Client: The target is an HAD family phosphatase from Alphaproteobacteria.

Target sequence: MSNSGNIMDLVQSKNFSALIFDCDGTLVDTKFFHFFTLRGALHEVGITLRQDWYFSRLGLSRDDLFIEIKKEQDAEFDEESVKETISKTYKQNIHHVKEIELVSSIARKLSGKLPLSVASGGQREIVLRTLAAVGLDSIFDFVVTVEDVTRGKPSPELFLLAASKMGVAPSQCLVLEDSNEGIEAAHRASALSIDIREFV

Starting nanobody, numbered sequentially like the target: EVQLVESGGGVVQPGRSLRLSCAASGFDVGYSLMSWVRQAPGKGLEWIGDIEALDLTKYNPSLKSLVTISRDDSTNTLYLQMNSLRAEDTAIYYCAKFRWQNRKYRYLWGKGTLVTVSS

Backbone model:
């Protein structure tokens, strides 16, 4: 894997007034952790979750993912039971996750110098706990999650709302993202973006 | 230059309605967190409500049934609709823009518009 440039140099070369970070896969290395947690919880209610199916849908909110699972498998299941299991498993094991230092170092360096927000398709409790687990819970001015909007990524709503809360035009925001849906959402918001997958 | 100019105040009879305007320049009101705040004579500031991107509104619970915040992106103007006005609604009404300035979050305030509710 070629690392042809320093991501901090690229960030500093762009003209922006605020930063918006995705959480999972961007600030914190949680994608497999989320998958195994969800798979285990769904297994308890008789639902099989395939890895490749899940990872092709990383931009979806949990509620949208449940809708697609029920549709694809022609199934019903107790969503509240699944959600409770996820929460318990997450609380017990979240301390094992690690920040993605390539990206989190940018957030730590710029904290207090310009507005920083998180915009995530994840559930608020889980996002906040994830950030706390790696010591990022006090760095961001705002955390915007799926509960705050009508439509998740690739809709621009999460990024438009984050920009609004920071008092900065979306065109003056730089979005750091690791998903096709997130990059498309940034484009639709007319924000600048960096696909961090190009650097990992 | 960012500016906010409120208008539409004046003397109004109890029970009537009134719409205040806040003309904004130097930024897009549609992408901003905007607030209405009032100050009655001899009292502190009272938050009325906010509007953010996606037209998401939040209101002071004590005023929720009496006020509506809206905006018109084509004229870059924020509105406060007030209904069933009472004497206690007599106040200077300010619009405000939330912004980052000098490493702190601050409000930029308009100069205010006076509403007097009097029979």
């Amino acid at each position: 894997m070629s690392n042809s440039g320093n991501i901090m140099d690229l960030v500093q070369s762009k003209n922006f007034s605020a930063l918006i970070f995705d959480c999972d896969g961007t600030l914190v290395d949680t994608k497999f952790f989320h998958f195994f947690t969800l798979r285990g919880a769904l297994h308890e209610v008789g639902i099989t979750l395939r890895q490749d199916w899940y990872f092709s849908r990383l931009g979806l909110s949990r509620d949208d993912l449940f809708i697609e699972i029920k549709k694809e498998q022609d199934a019903e299941f107790d969503e509240e039971s699944v959600k409770e299991t996820i929460s318990k498993t997450y609380k017990q094991n979240i301390h094992h996750v690690k920040e993605i230092e390539l990206v989190s170092s940018i957030a730590r360096k710029l904290s207090g110098k310009l507005p920083l927000s998180v915009a995530s398709g994840g559930q608020r409790e889980i996002v906040l706990r994830t950030l706390a687990a790696v010591g990022l819970d006090s760095i961001f001015d705002f955390v915007v999650t799926v509960e705050d909007v009508t439509r998740g990524k690739p809709s621009p709503e999460l990024f438009l709302l984050a920009a609004s809360k920071m008092g900065v035009a979306p065109s003056q925001c730089l979005v750091l993202e690791d998903s096709n849906e997130g990059i498309e959402a940034a484009h639709r918001a007319s924000a600048l973006s960096i696909d961090i997958r190009e650097f990992v | 230059e960012v500016q906010l100019v409120e208008s539409g105040g004046g003397v109004v009879q109890p029970g009537r309605s009134l719409r205040l305007s806040c003309a904004a320049s130097g930024f897009d009101v549609g992408y901003s967190l905007m607030s209405w705040v009032r100050q009655a004579p001899g009292k502190g500031l009272e938050w009325i409500g906010d509007i953010e991107a996606l037209d998401l509104t939040k209101y002071n619970p004590s005023l929720k049934s009496l006020v509506t915040i809206s905006r018109d992106d084509s004229t870059n103007t924020l509105y406060l609709q007030m209904n069933s006005l009472r004497a206690e609604d007599t106040a200077i009404y300010y619009c405000a823009k939330f912004r980052w300035q000098n490493r702190k979050y601050r409000y930029l305030w308009g100069k205010g518009t006076l509403v007097t509710v009097s029979s």

Consultant: All structures and binding outcomes here are predictions, not measurements.

Client: What does L33I do in the binder's CDR1?

Consultant: Predicted affinity falls sharply, so the start remains the baseline, the best design so far. The L33 backbone hydrogen-bonds to target S164, whereas the mutant has no reliable placement. Isoleucine branches close to the backbone, which may disturb that bond.

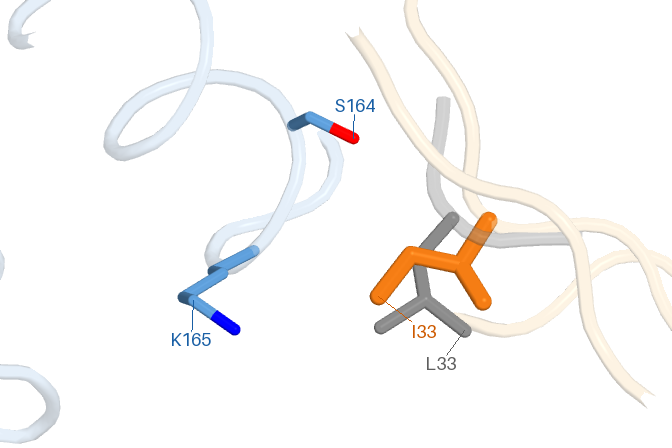
L33I beside target S164 and K165, with the old side chain gray, the new one orange and target residues blue. The close-ups each come from a single predicted structure, whose polar contacts are dashed; some don't hold up in repeat predictions, and the text doesn't count them.

Client: And S32A, next door?

Consultant: It is expected to help, and becomes the baseline. Either residue only grazes target S164, but binder Y31 gains a backbone hydrogen bond to that serine. Removing the hydroxyl may let the loop settle differently.

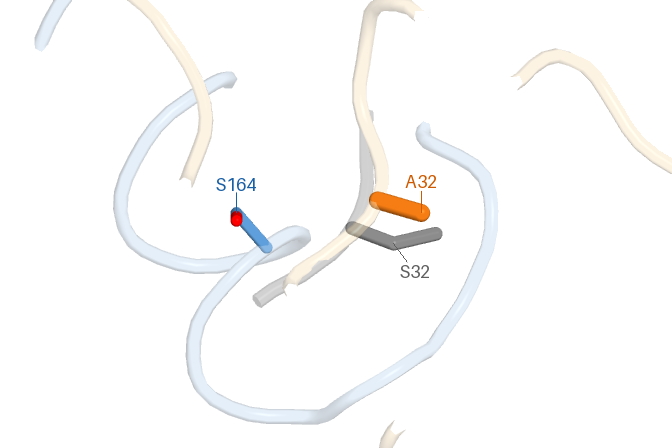
S32A beside target S164.

Client: What about Y31R?

Consultant: By the model, this mutant is far less likely to bind. Y31 bonds to target S164 and rests against A169 and P170; with arginine, no convincing complex emerges. A flexible, charged side chain probably suits that nonpolar patch poorly.

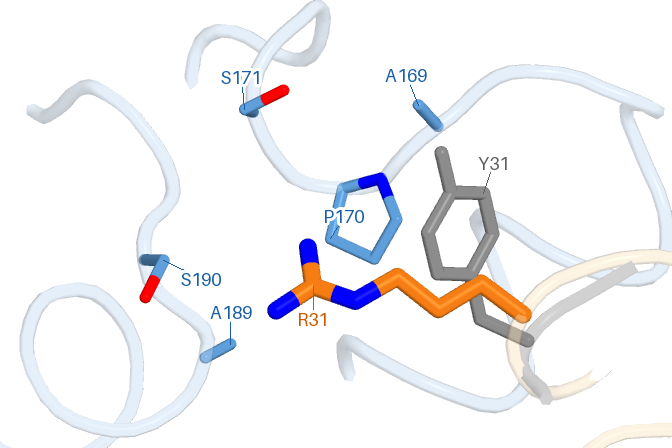
Y31R overlaid on the baseline pose, near target A169 and P170.

Client: How does L56K fare in CDR2?

Consultant: Predicted affinity rises, and the mutation carries forward. Lysine keeps leucine's contact with target L161 and adds a hydrogen bond to the backbone of target D148. Its hydrocarbon stem and amine tip allow both, though that does not prove the bond causes the gain.

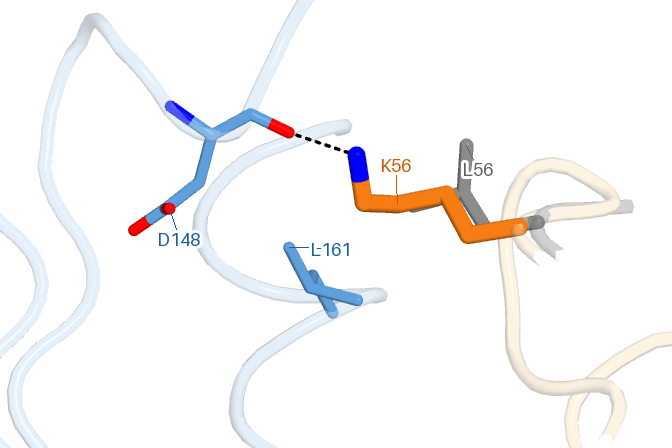
L56K with target D148 and L161.

Client: And F98R in CDR3?

Consultant: It is predicted to be advantageous, making S32A/L56K/F98R the baseline. Phenylalanine lies against target M166, while arginine instead hydrogen-bonds to the backbone of target K165. This spot seems to prefer a long hydrogen-bond donor to a ring.

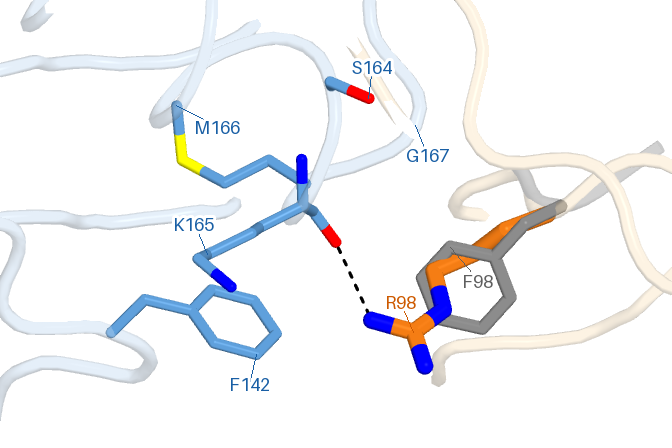
F98R near target F142, K165 and M166.

Client: What does L33I do on this baseline?

Consultant: It is expected to hurt, though less severely than before, so leucine stays. Isoleucine touches target S164 but loses the backbone hydrogen bond, and a new contact between binder W100 and target K113 does not compensate. That supports the idea that backbone geometry matters here.

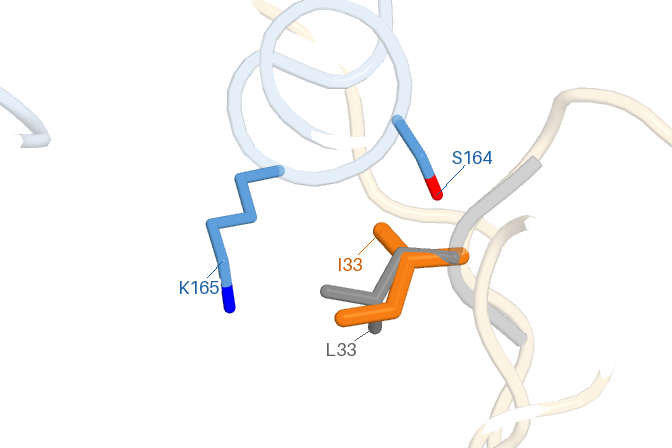
L33I with target S164 and K165.

Client: What about Y105F in CDR3?

Consultant: It is predicted to be tolerated, with no gain, so the baseline keeps tyrosine. Phenylalanine still nestles among target P115, D141, F142 and M166, and binder W100 picks up target K113. The hydrogen bond to target D141 disappears, suggesting that the hydroxyl is dispensable.

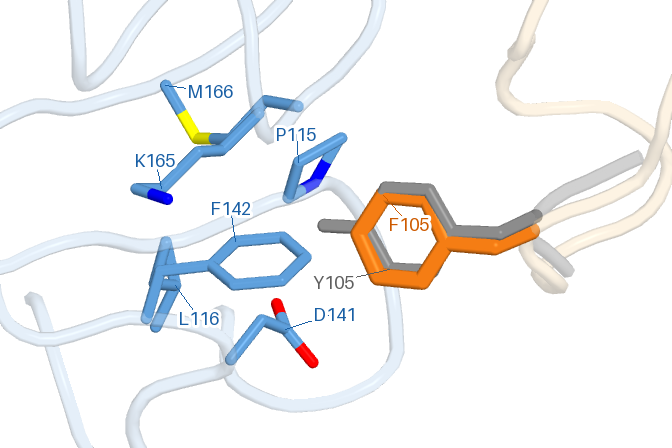
Y105F among target P115, D141, F142 and M166.

Client: And K56G, which removes a side chain?

Consultant: Predicted affinity holds about level, and K56 stays. Glycine gives up the contacts with target D148 and L161, while binder W100 again reaches target K113. Lysine's bond therefore looks unnecessary. Its earlier gain may owe something to removing leucine, but the contacts do not settle this.

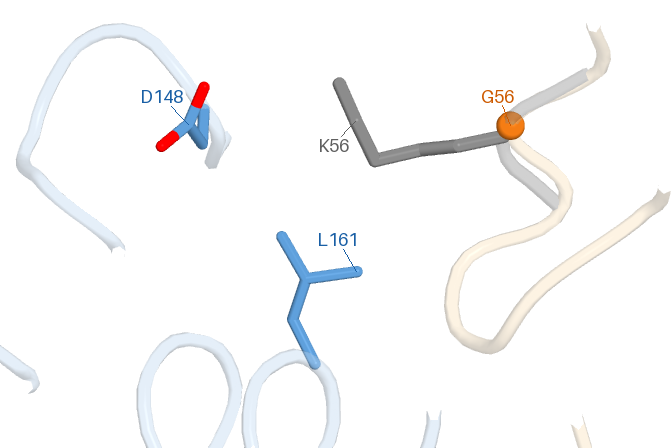
K56G with target D148 and L161.

Client: Does Y31W change things in CDR1?

Consultant: The mutant is about as likely to bind, by the model, and is not carried forward. Tryptophan retains the backbone bond to target S164 and spreads beyond P170 onto G167, V168 and A169. There appears to be room for a larger ring, but little reward.

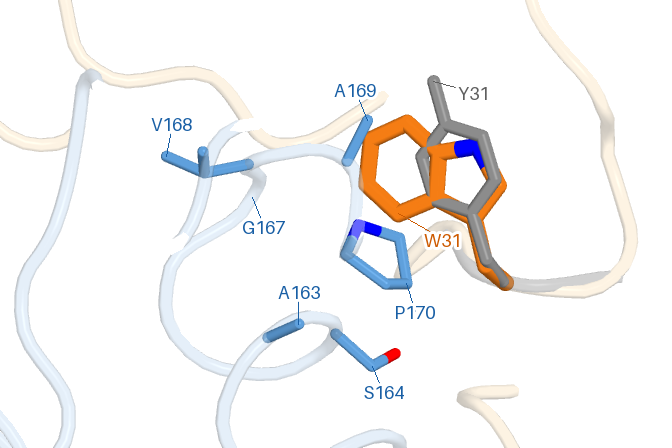
Y31W beside target S164, G167, V168, A169 and P170.

Client: How about Y105R?

Consultant: That mutation is predicted to be severely damaging. Tyrosine covers target P115, D141, F142 and M166, but the mutant cannot be placed with confidence. Although arginine could in principle pair with D141, this largely hydrophobic patch seems to need the ring that tyrosine and phenylalanine share.

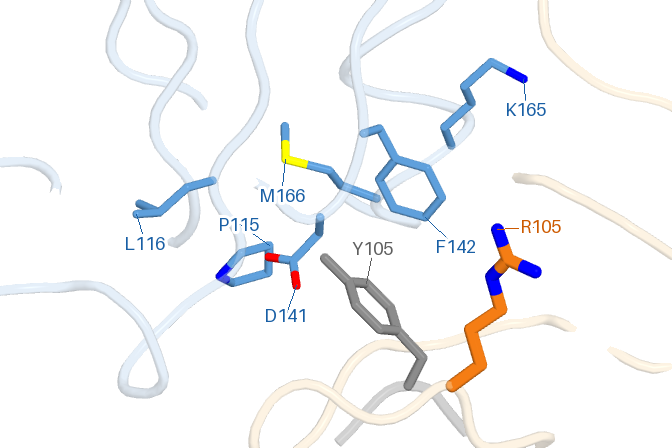
Y105R among target P115, D141, F142 and M166.

Client: And Y31F?

Consultant: It is expected to be neutral, leaving the baseline unchanged. Phenylalanine keeps contact with target P170 and adds L160, though the backbone bond to S164 drops out. With all three aromatics faring alike and arginine far behind, a ring looks like the useful feature.

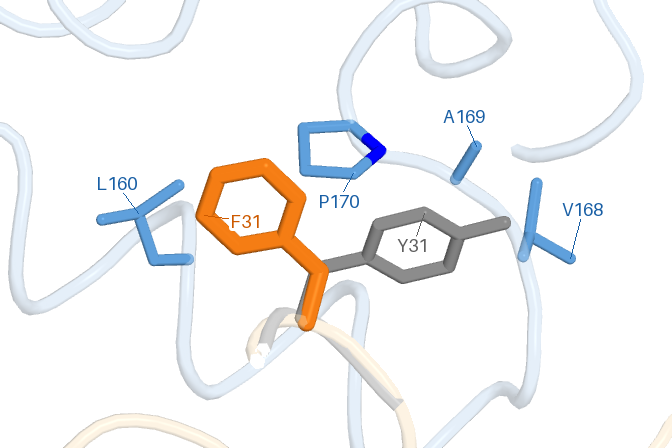
Y31F near target L160 and P170.

Client: What happens with R98N?

Consultant: Predicted affinity falls. The bond to the backbone of target K165 gives way to a glancing contact with G167, and binder R103 loses its contact with target K113. Asparagine can donate hydrogen bonds, but is probably too short to reach.

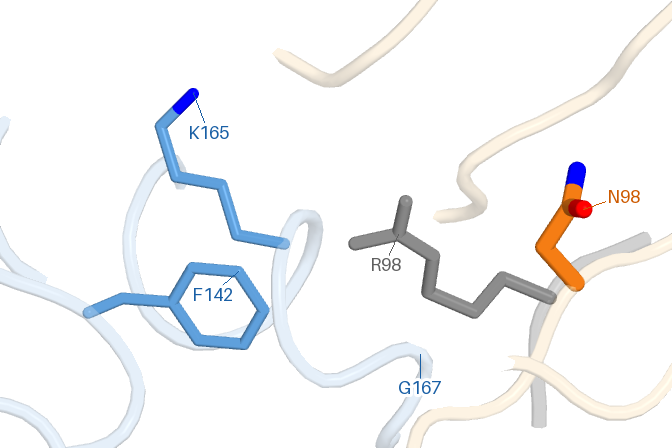
R98N with target F142, K165 and G167.

Client: And the neighbouring R99T?

Consultant: This one is predicted to be tolerated without benefit, so R99 remains. Both residues merely brush target G167, which may explain why length and charge matter so little here.

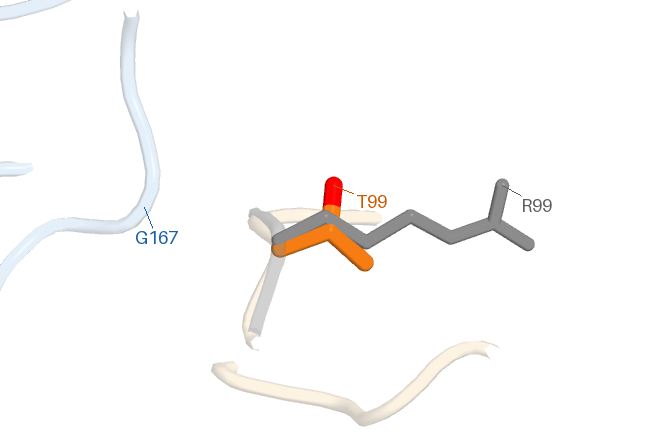
R99T beside target G167.

Client: Back in CDR2, what does K56P do?

Consultant: It is expected to hurt badly. Proline loses the contacts with target D148 and L161, and binder A53 comes away from target L160, although binder K97 gains a bond to the backbone of target G167. Since glycine is tolerated, the likely cause is proline's constrained backbone reshaping the loop.

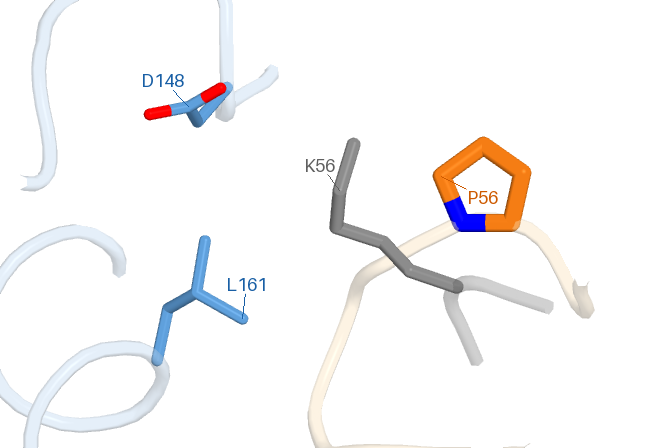
K56P with target D148 and L161.

Client: How does R98S compare with the baseline?

Consultant: By the model, it is less likely to bind. Serine loses the bond to target K165 and only skims G167, while binder Y105 slips off target P115. As with asparagine, polarity without reach seems insufficient.

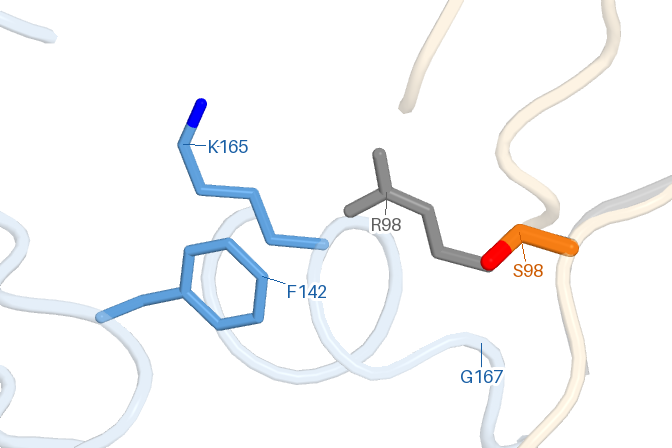
R98S with target F142, K165 and G167.

Client: What about A53R in CDR2?

Consultant: Predicted affinity falls steeply. A53 tucks against target L160 while its backbone bonds to target S164, and the mutant finds no dependable binding arrangement. Such a close approach probably leaves no room for arginine.

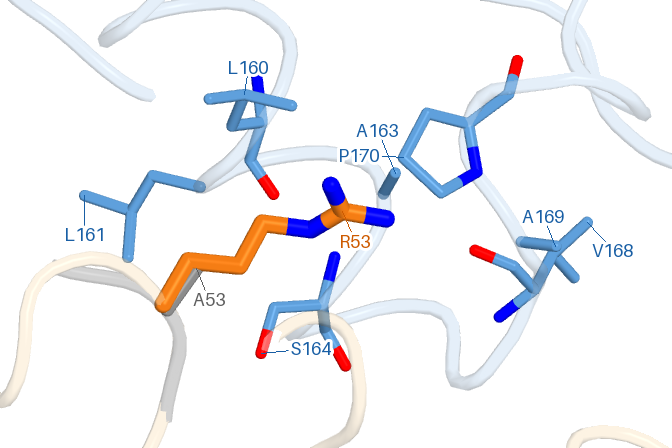
A53R overlaid on the baseline pose, near target L160, L161 and S164.

Client: And W100D in CDR3?

Consultant: It is predicted to be highly damaging. Tryptophan lies across target L114 and P115, while aspartate leaves the binder's position uncertain. A small, charged group presumably cannot replace that broad nonpolar face.

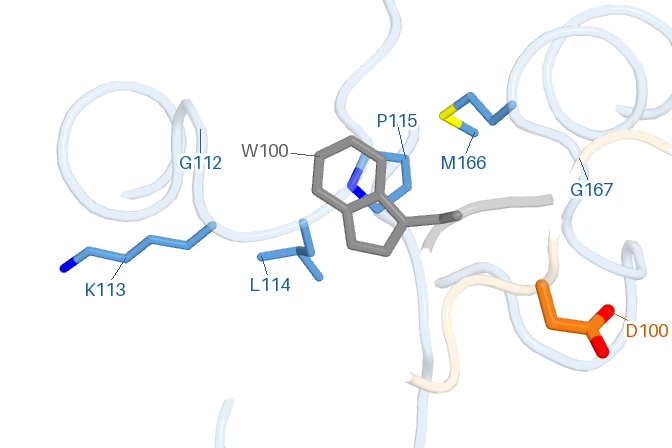
W100D overlaid on the baseline pose, near target K113, L114 and P115.

Client: Which design comes out best overall?

Consultant: S32A/L56K/F98R, which by the model is far more likely to bind than the start and has a confidently predicted interface.

Its sequence: EVQLVESGGGVVQPGRSLRLSCAASGFDVGYALMSWVRQAPGKGLEWIGDIEALDKTKYNPSLKSLVTISRDDSTNTLYLQMNSLRAEDTAIYYCAKRRWQNRKYRYLWGKGTLVTVSS

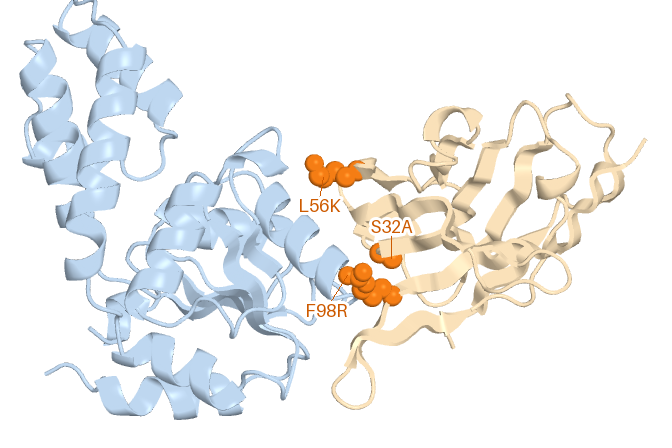
The final complex, with the target pale blue, the binder pale orange and the S32A/L56K/F98R side chains as orange spheres.

Client: So what does this target want from a binder?

Consultant: The predictions favor CDR1 and CDR2 lying close to target S164, which hydrogen-bonds to the backbones of binder Y31, A32, L33 and A53. Alanine suits positions 32 and 53, and leucine beats isoleucine at 33. Around that centre they favor aromatics: any of the three tried at 31 against target P170, tryptophan at 100 on target L114 and P115, and tyrosine or phenylalanine at 105 by target F142 and M166.

Arginine is the preferred residue among those tried at 98, apparently for its reach to the target backbone. Position 56 accepts lysine or glycine, and 99 arginine or threonine. Binder E52 also forms a salt bridge with target K165, though no mutant tests it. The predictions argue against arginine at 31, 53 or 105, aspartate at 100, short polar residues at 98, and proline at 56.